The target is a RelE/ParE family toxin from a type II toxin-antitoxin system of Lachnospiraceae. Its binding site combines largely hydrophobic helical surfaces with a neighboring β-strand and several loops. The binder is a nanobody, and both chains are numbered sequentially, without an antibody scheme.

Target sequence: MFGGNAALATSLFARINAMQQASVIKDIVMMPTFHFHKLSGNMDGFFAIDVKTRRDLWRIIIQPLDENEEPYDPCNIDEIAGVVRIVEVKEVSKHYE

Starting nanobody: EVQLVESGGGVVQPGGSLRLSCAASGFTFSKIGMSWVRQAPGKGPEWVSSINSNGDDTNYADSVKGRFTISRDNSKNTLYLQMNSLRPEDTALYYCARDFWGSKLTYRLNLGDHSSQGTLVTVSS

A model of the two together, with the target as the first chain:
């Protein structure tokens, strides 16, 4: 978070802003620079977006929620992307270690 | 409900000073780091400064270092930005945001929600 992360911090806030302007999660899935992708294992049902670039290793971890603010189970993004309007940001973290 | 309300902006001449405030509610302010972000007309957001939860670790963008000072008063749930030696390029909408770097805090985004605020700073002769 110290001084050397100015570009990373700027990109984070730009991406949060862009997500708030999306109509449905499909708009986020289709943004090429976000590299939206599914997580697996104990993170099944969660998705990641790059904060800036893949090489920076920082990710925004999100979970789609239904109209009752509950997670989808099963979570098939191809089936729900056109209707999801609520996303929970779980964390902003650096690369899985 | 999380709310962040910015104030203190205005029109000033180059070299002038302003103090911005951000009143926070709906979360435990004293546990969360905070940032100031600005957006100049027609441009994307730019990170300005950050402060950790207890106020003893601060960071600044190179463009404002030495001129701006971030601070917080956890007893009043309020974040501040003291802006000195203002320049025309500091003209922007300024807003505060929760700092989630490495945080396990969760929050909801309602897609299509355009309810952001901010306080406008104009530096012009």
């Amino acid at each position: 978070m110290f001084g050397g992360n100015a570009a990373l911090a700027t990109s984070l806030f730009a991406r949060i802003n862009a997500m708030q302007q999306a109509s449905v999660i499909k708009d986020i899935v289709m943004m090429p620079t976000f590299h939206f992708h599914k997580l697996s294992g104990n993170m099944d049902g969660f998705f990641a977006i790059d904060v800036k670039t893949r090489r920076d290793l920082w990710r925004i971890i999100i979970q789609p929620l239904d109209e009752n603010e509950e997670p989808y189970d099963p979570c098939n993004i191809d089936e729900i992307a056109g209707v999801v309007r609520i996303v929970e940001v779980k964390e902003v973290s650096k690369h899985y270690e | 409900e999380v709310q962040l309300v910015e104030s203190g902006g205005g029109v000033v001449q180059p070299g002038g000073s302003l103090r911005l405030s951000c009143a926070a509610s709906g979360f435990t302010f004293s546990k969360i780091g905070m940032s100031w972000v600005r957006q100049a007309p027609g441009k994307g957001p730019e990170w300005v400064s950050s402060i950790n939860s207890n106020g003893d670790d601060t960071n600044y963008a190179d463009s404002v270092k030495g001129r701006f000072t971030i601070s917080r008063d956890n007893s009043k749930n309020t974040l501040y930005l003291q802006m000195n030696s203002l320049r025309p390029e500091d003209t922007a909408l300024y807003y505060c945001a929760r700092d989630f770097w490495g945080s396990k805090l969760t929050y909801r985004l309602n897609l299509g929600d355009h309810s952001s605020q901010g306080t406008l700073v104009t530096v012009s002769s």

The nanobody's framework surrounds target Phe13, while its long third loop pairs with the target backbone at Arg85, Val87 and Val89. All structures and changes in binding described here come from computation, not experiment. Each design mutates the parent sequence, meaning the best nanobody so far.

The first design is D99K/Y107F/L109Y/L111D. Binder Asp99 has no steady partner, Tyr107 pairs with target Val89, Leu109 lies against target Met19 and Gln20, and Leu111 nestles among target Val24, Ile25 and Ile28. Computed binding goes down sharply, and no reliable complex emerges. A charge in the hydrophobic pocket is a plausible cause, though the mutations are not separated.

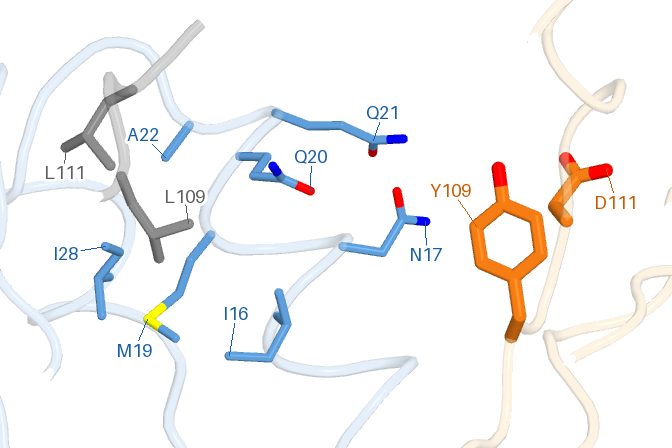
L111D and L109Y overlaid on the parent pose near target Met19, Gln20 and Ile28, with old side chains gray, new ones orange and target residues blue. These views use one predicted model apiece and draw its polar contacts as dashes; the description keeps to bonds found in a majority of the models.

In S50R/R98Q/L111W/G112P, binder Ser50 and Arg98 have little contact to lose, whereas Leu111 fills its pocket and Gly112 makes backbone hydrogen bonds with target Gln20 and Ala22. Predicted binding is far weaker, with no dependable pose. Tryptophan may overfill the pocket, and proline cannot donate a backbone hydrogen bond.

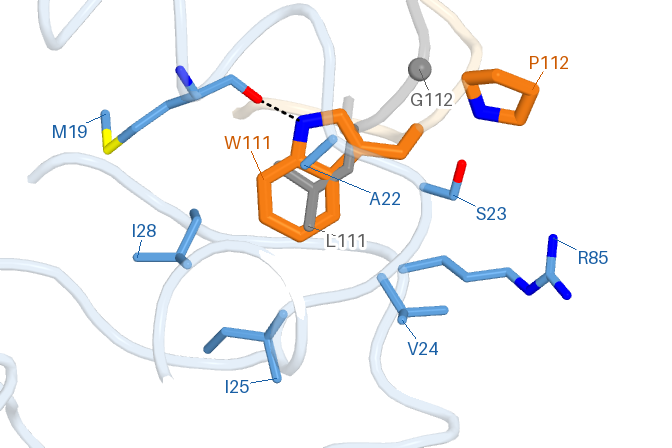
L111W and G112P beside target Ala22, Val24, Ile25 and Ile28.

S103K/G112F replaces a serine that grazes target Glu91, along with the same glycine. The pair is predicted to weaken binding. The nanobody's placement becomes uncertain; an aromatic ring may fit poorly at position 112, but the lysine could also contribute.

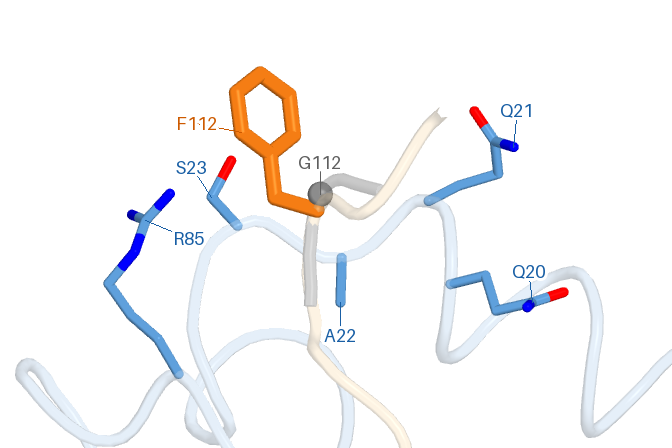
G112F near target Gln20, Ala22 and Arg85.

W101F/K104G/R108K/G112D changes that glycine and three other loop residues. Binder Trp101 contacts target Met1, Leu12, Trp58 and Val92, Lys104 brushes target Lys90, and Arg108 forms salt bridges with target Glu69 and Glu88. Computed binding goes up, and this becomes the parent sequence. Phe101 sits against target Met1, Phe2, Trp58 and Val92, and Lys108 retains the Glu69 bridge. Asp112 keeps the backbone bonds and adds a salt bridge to target Arg85, which may help, although no mutation can be credited alone.

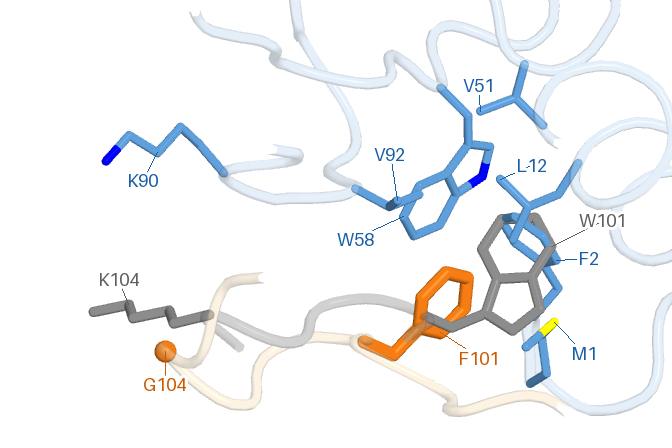
W101F and K104G with target Met1, Phe2, Trp58, Lys90 and Val92.

D99L exchanges an aspartate, now resting against target Met1, for a hydrophobic residue of similar size. Predicted binding is much weaker, and the complex is poorly defined. That contact hardly explains the loss; perhaps the aspartate supports the loop's shape.

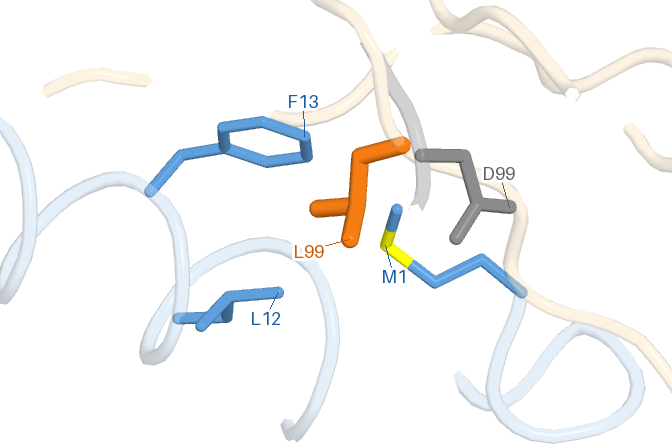
D99L overlaid on the parent pose near target Met1, Leu12 and Phe13.

N110E/L111W alters an asparagine that skims target Ile86 and the leucine lodged beside target Ile25. It is predicted to weaken binding greatly, leaving no convincing arrangement. Crowding of the pocket is again a likely factor.

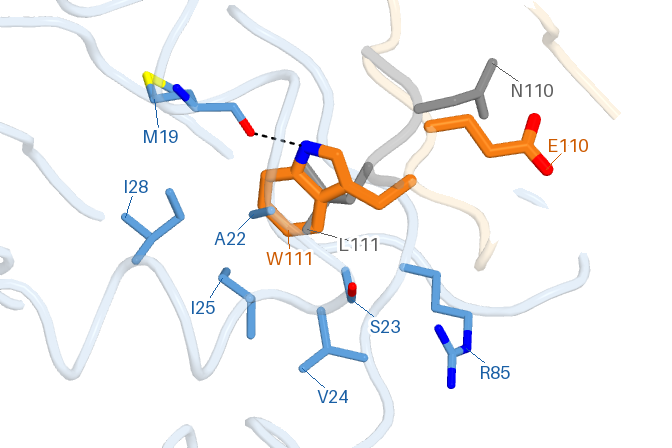
L111W and N110E near target Val24, Ile25, Ile28 and Arg85.

Binder His114 leans on target Gln21, and H114L makes it aliphatic. Computed binding falls steeply. With no trustworthy pose, the reason is unclear, though histidine may suit this polar neighbor better.

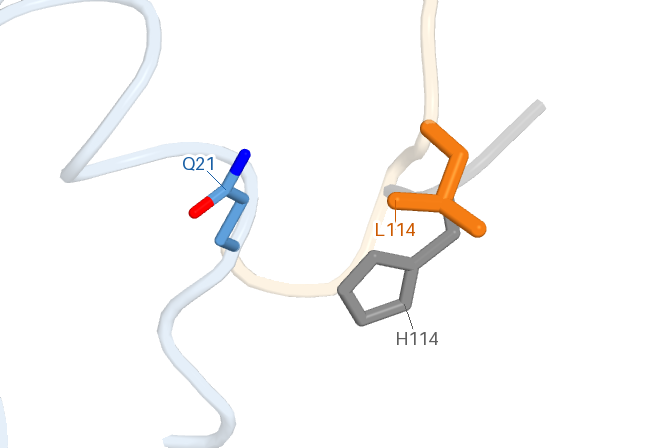
H114L beside target Gln21.

S35R/D113T replaces a framework serine touching target Phe13 and an aspartate whose backbone bonds to target Gln20. Predicted binding is far weaker, and no clear docking position remains. Arginine is probably too long and polar for the space around the phenyl ring, though threonine may share the blame.

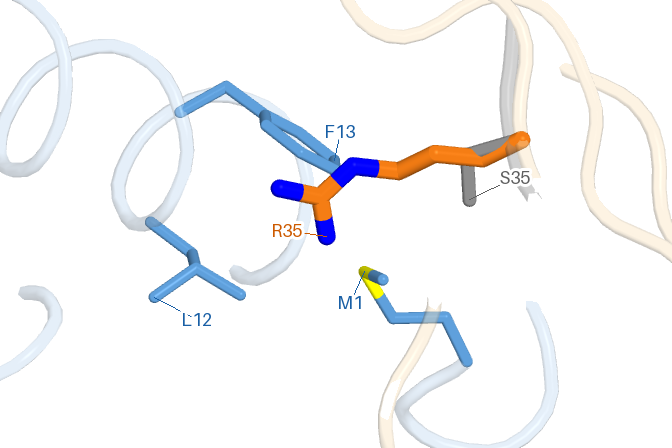
S35R overlaid on the parent pose near target Leu12 and Phe13.

F101L/L109M/D112W/H114L changes residues that contact target Trp58, Met19, Arg85 and Gln21, respectively. Computed binding drops a long way, without a reliable structure. H114L has this effect alone, so little can be inferred about the other three.

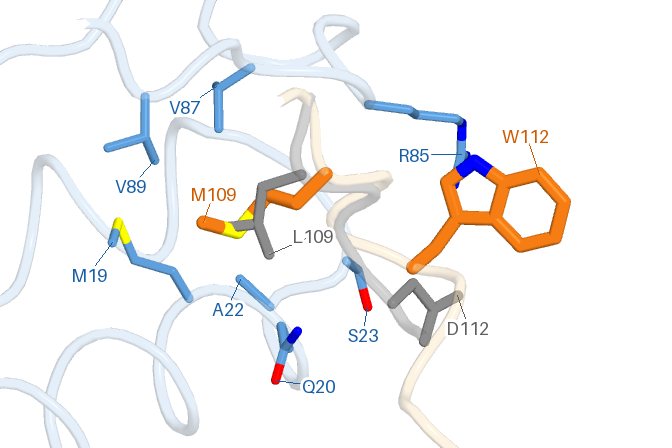
L109M and D112W among target Met19, Gln20, Arg85 and Val87.

S50I enlarges a framework serine that only just reaches target Met1. The mutation is predicted to weaken binding severely, and the pose is uncertain. Contacts offer no explanation, though a branched side chain might crowd its neighbors.

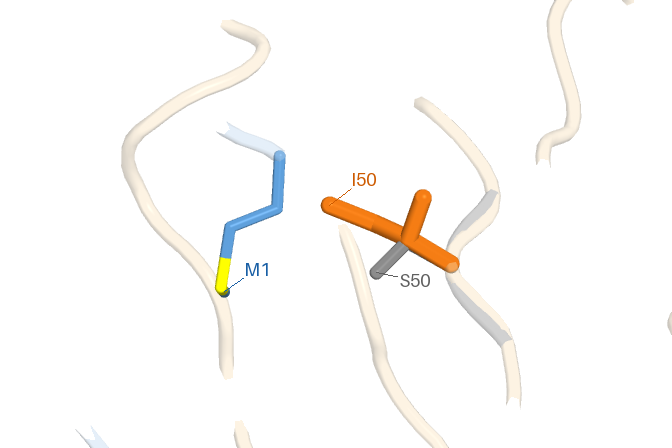
S50I overlaid on the parent pose beside target Met1.

Y107R replaces the tyrosine that both pairs with and covers target Val89. Predicted binding is much weaker, with no settled complex. A flexible, charged side chain may support the strand pairing less well than an aromatic ring.

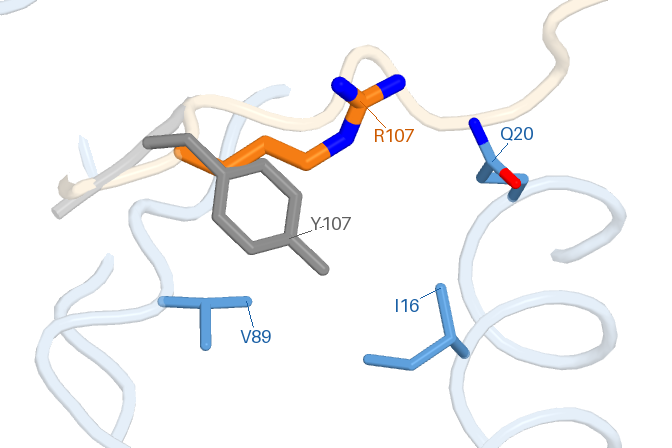
Y107R near target Ile16, Gln20 and Val89.

In L105T/N110Y, both original residues make only glancing contact, the leucine with target Lys90 and the asparagine with target Gln20, Arg85 and Ile86. Predicted binding is stronger, and both mutations are carried forward. Binder Tyr110 lies against target Glu69 and Ile86 and hydrogen-bonds to the glutamate, while Thr105 has no steady partner. The added contacts could explain the gain, but neither mutation is tested alone.

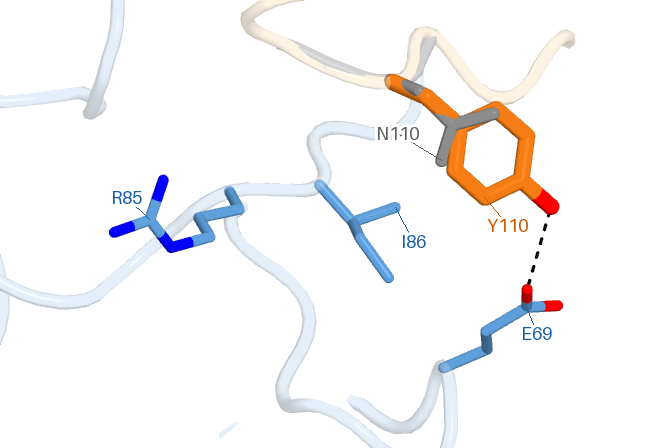
N110Y with target Glu69, Arg85 and Ile86.

Y110F/L111H removes the hydroxyl bonded to target Glu69 and replaces the pocket leucine. Computed binding goes down sharply. Binder Phe110 keeps its packing but lacks the hydrogen bond, and His111 contacts target Ala22 and Ser23 instead of Val24, Ile25 and Ile28. Backbone bonds from binder Asp112 to target Ala22 and from Asp113 to target Gln20 also disappear, suggesting that vacating the pocket unsettles the adjoining loop.

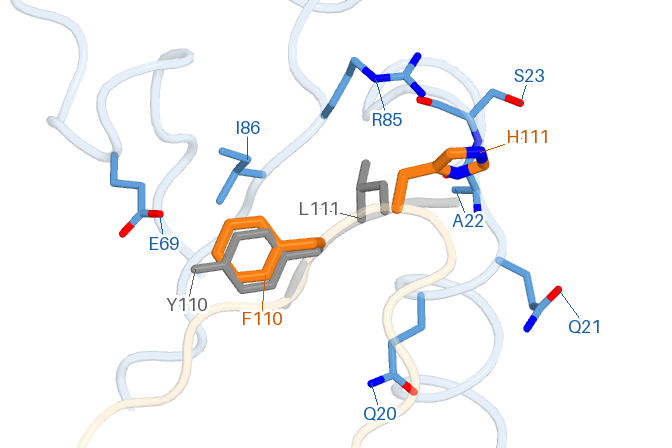
L111H and Y110F near target Ala22, Ser23, Glu69 and Ile86.

Binder Phe100 touches target Leu12, Ile16, Val89 and Val92, and F100P gives it a smaller ring. This is predicted to strengthen binding, and it joins the parent sequence. Proline reaches the same residues, while binder Trp47, Asp99 and Asp113 gain packing against target Thr10, Phe13 and Gln20, respectively. Its restricted backbone may hold the loop in a suitable shape.

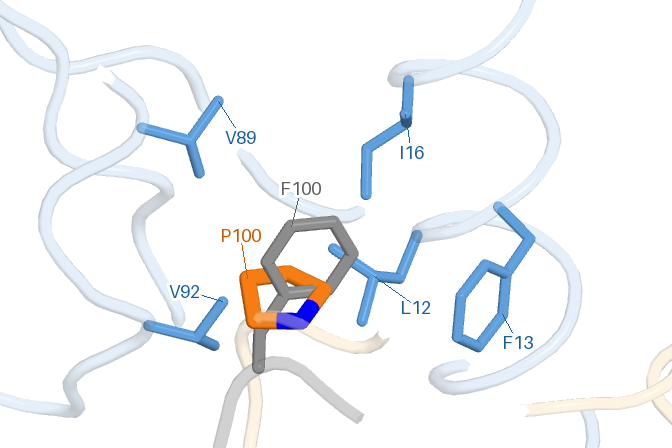
F100P among target Leu12, Phe13, Ile16, Val89 and Val92.

L111D, now on its own, replaces the leucine held by target Val24, Ile25 and Ile28. Predicted binding is far weaker, and the nanobody cannot be placed reliably. The likely cost is stripping water from a carboxylate, or else leaving the pocket empty.

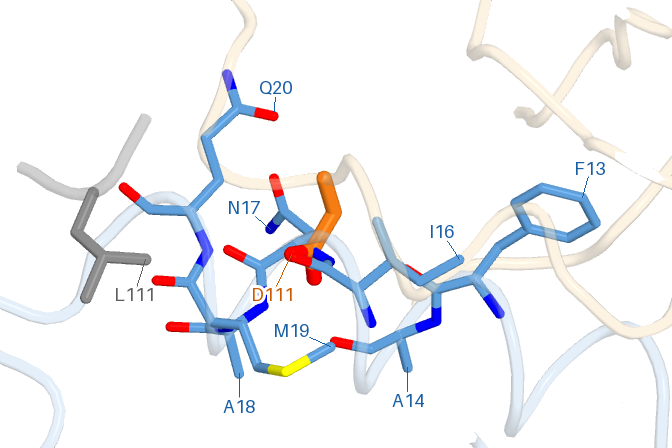
L111D overlaid on the parent pose, with target Ile16, Met19 and Gln20.

L109V/L111N changes the pocket leucine together with the leucine spanning target Met19, Gln20, Val87 and Val89. Computed binding falls heavily. Binder Val109 keeps its backbone pairing but no longer reaches target Val89, and Asn111 loses the hydrophobic contacts. Even a neutral polar group of about leucine's size seems ill suited to the pocket.

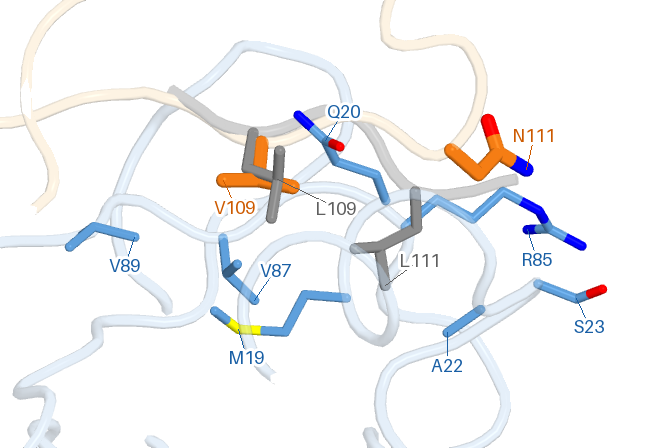
L109V and L111N near target Met19, Ala22, Val87 and Val89.

T106S/Y110L/D112G/D113S alters residues hydrogen-bonded to target Glu88, Glu69, Ala22 and Gln20, respectively. Predicted binding is about the same, and the parent sequence stays. Binder Leu110 loses the tyrosine's hydrogen bond and most of its packing, but Ser106, Gly112 and Ser113 still bond to their partners. These positions appear tolerant, although gains and losses may cancel.

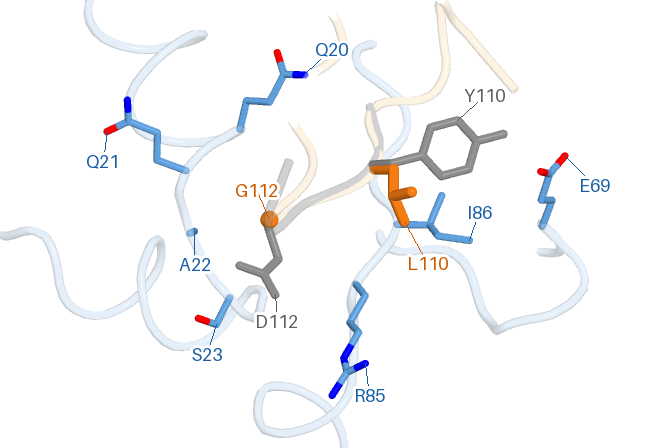
D112G and Y110L near target Gln20, Ala22, Glu69 and Ile86.

The best design overall carries F100P/W101F/K104G/L105T/R108K/N110Y/G112D, and its predicted binding is far stronger than that of the starting nanobody.

Final sequence: EVQLVESGGGVVQPGGSLRLSCAASGFTFSKIGMSWVRQAPGKGPEWVSSINSNGDDTNYADSVKGRFTISRDNSKNTLYLQMNSLRPEDTALYYCARDPFGSGTTYKLYLDDHSSQGTLVTVSS

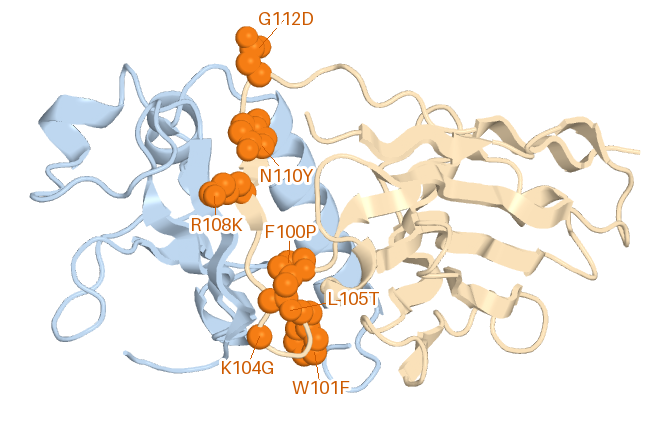
The final complex, with the target pale blue, the binder pale orange and side chains that differ from the start as orange spheres.

The predictions favor a binder that pairs with the target backbone through positions 107, 109 and 111 and covers the adjacent hydrophobic surface with tyrosine, leucine and leucine. Binder Leu111 is the clearest preference, since every design with a charged, polar or bulkier residue there fares much worse. Binder Pro100 and Phe101 cover the patch around target Leu12, Trp58 and Val92, while framework Ser35, Val37, Trp47 and Ala97 enclose target Phe13.

At the polar rim, binder Lys108 and Tyr110 engage target Glu69, and small or polar residues at 106, 112 and 113 maintain hydrogen bonds with some freedom of identity. The predictions also favor keeping binder Asp99 and His114, and avoiding larger side chains at 35 and 50, arginine at 107, and probably proline or aromatic rings at 112.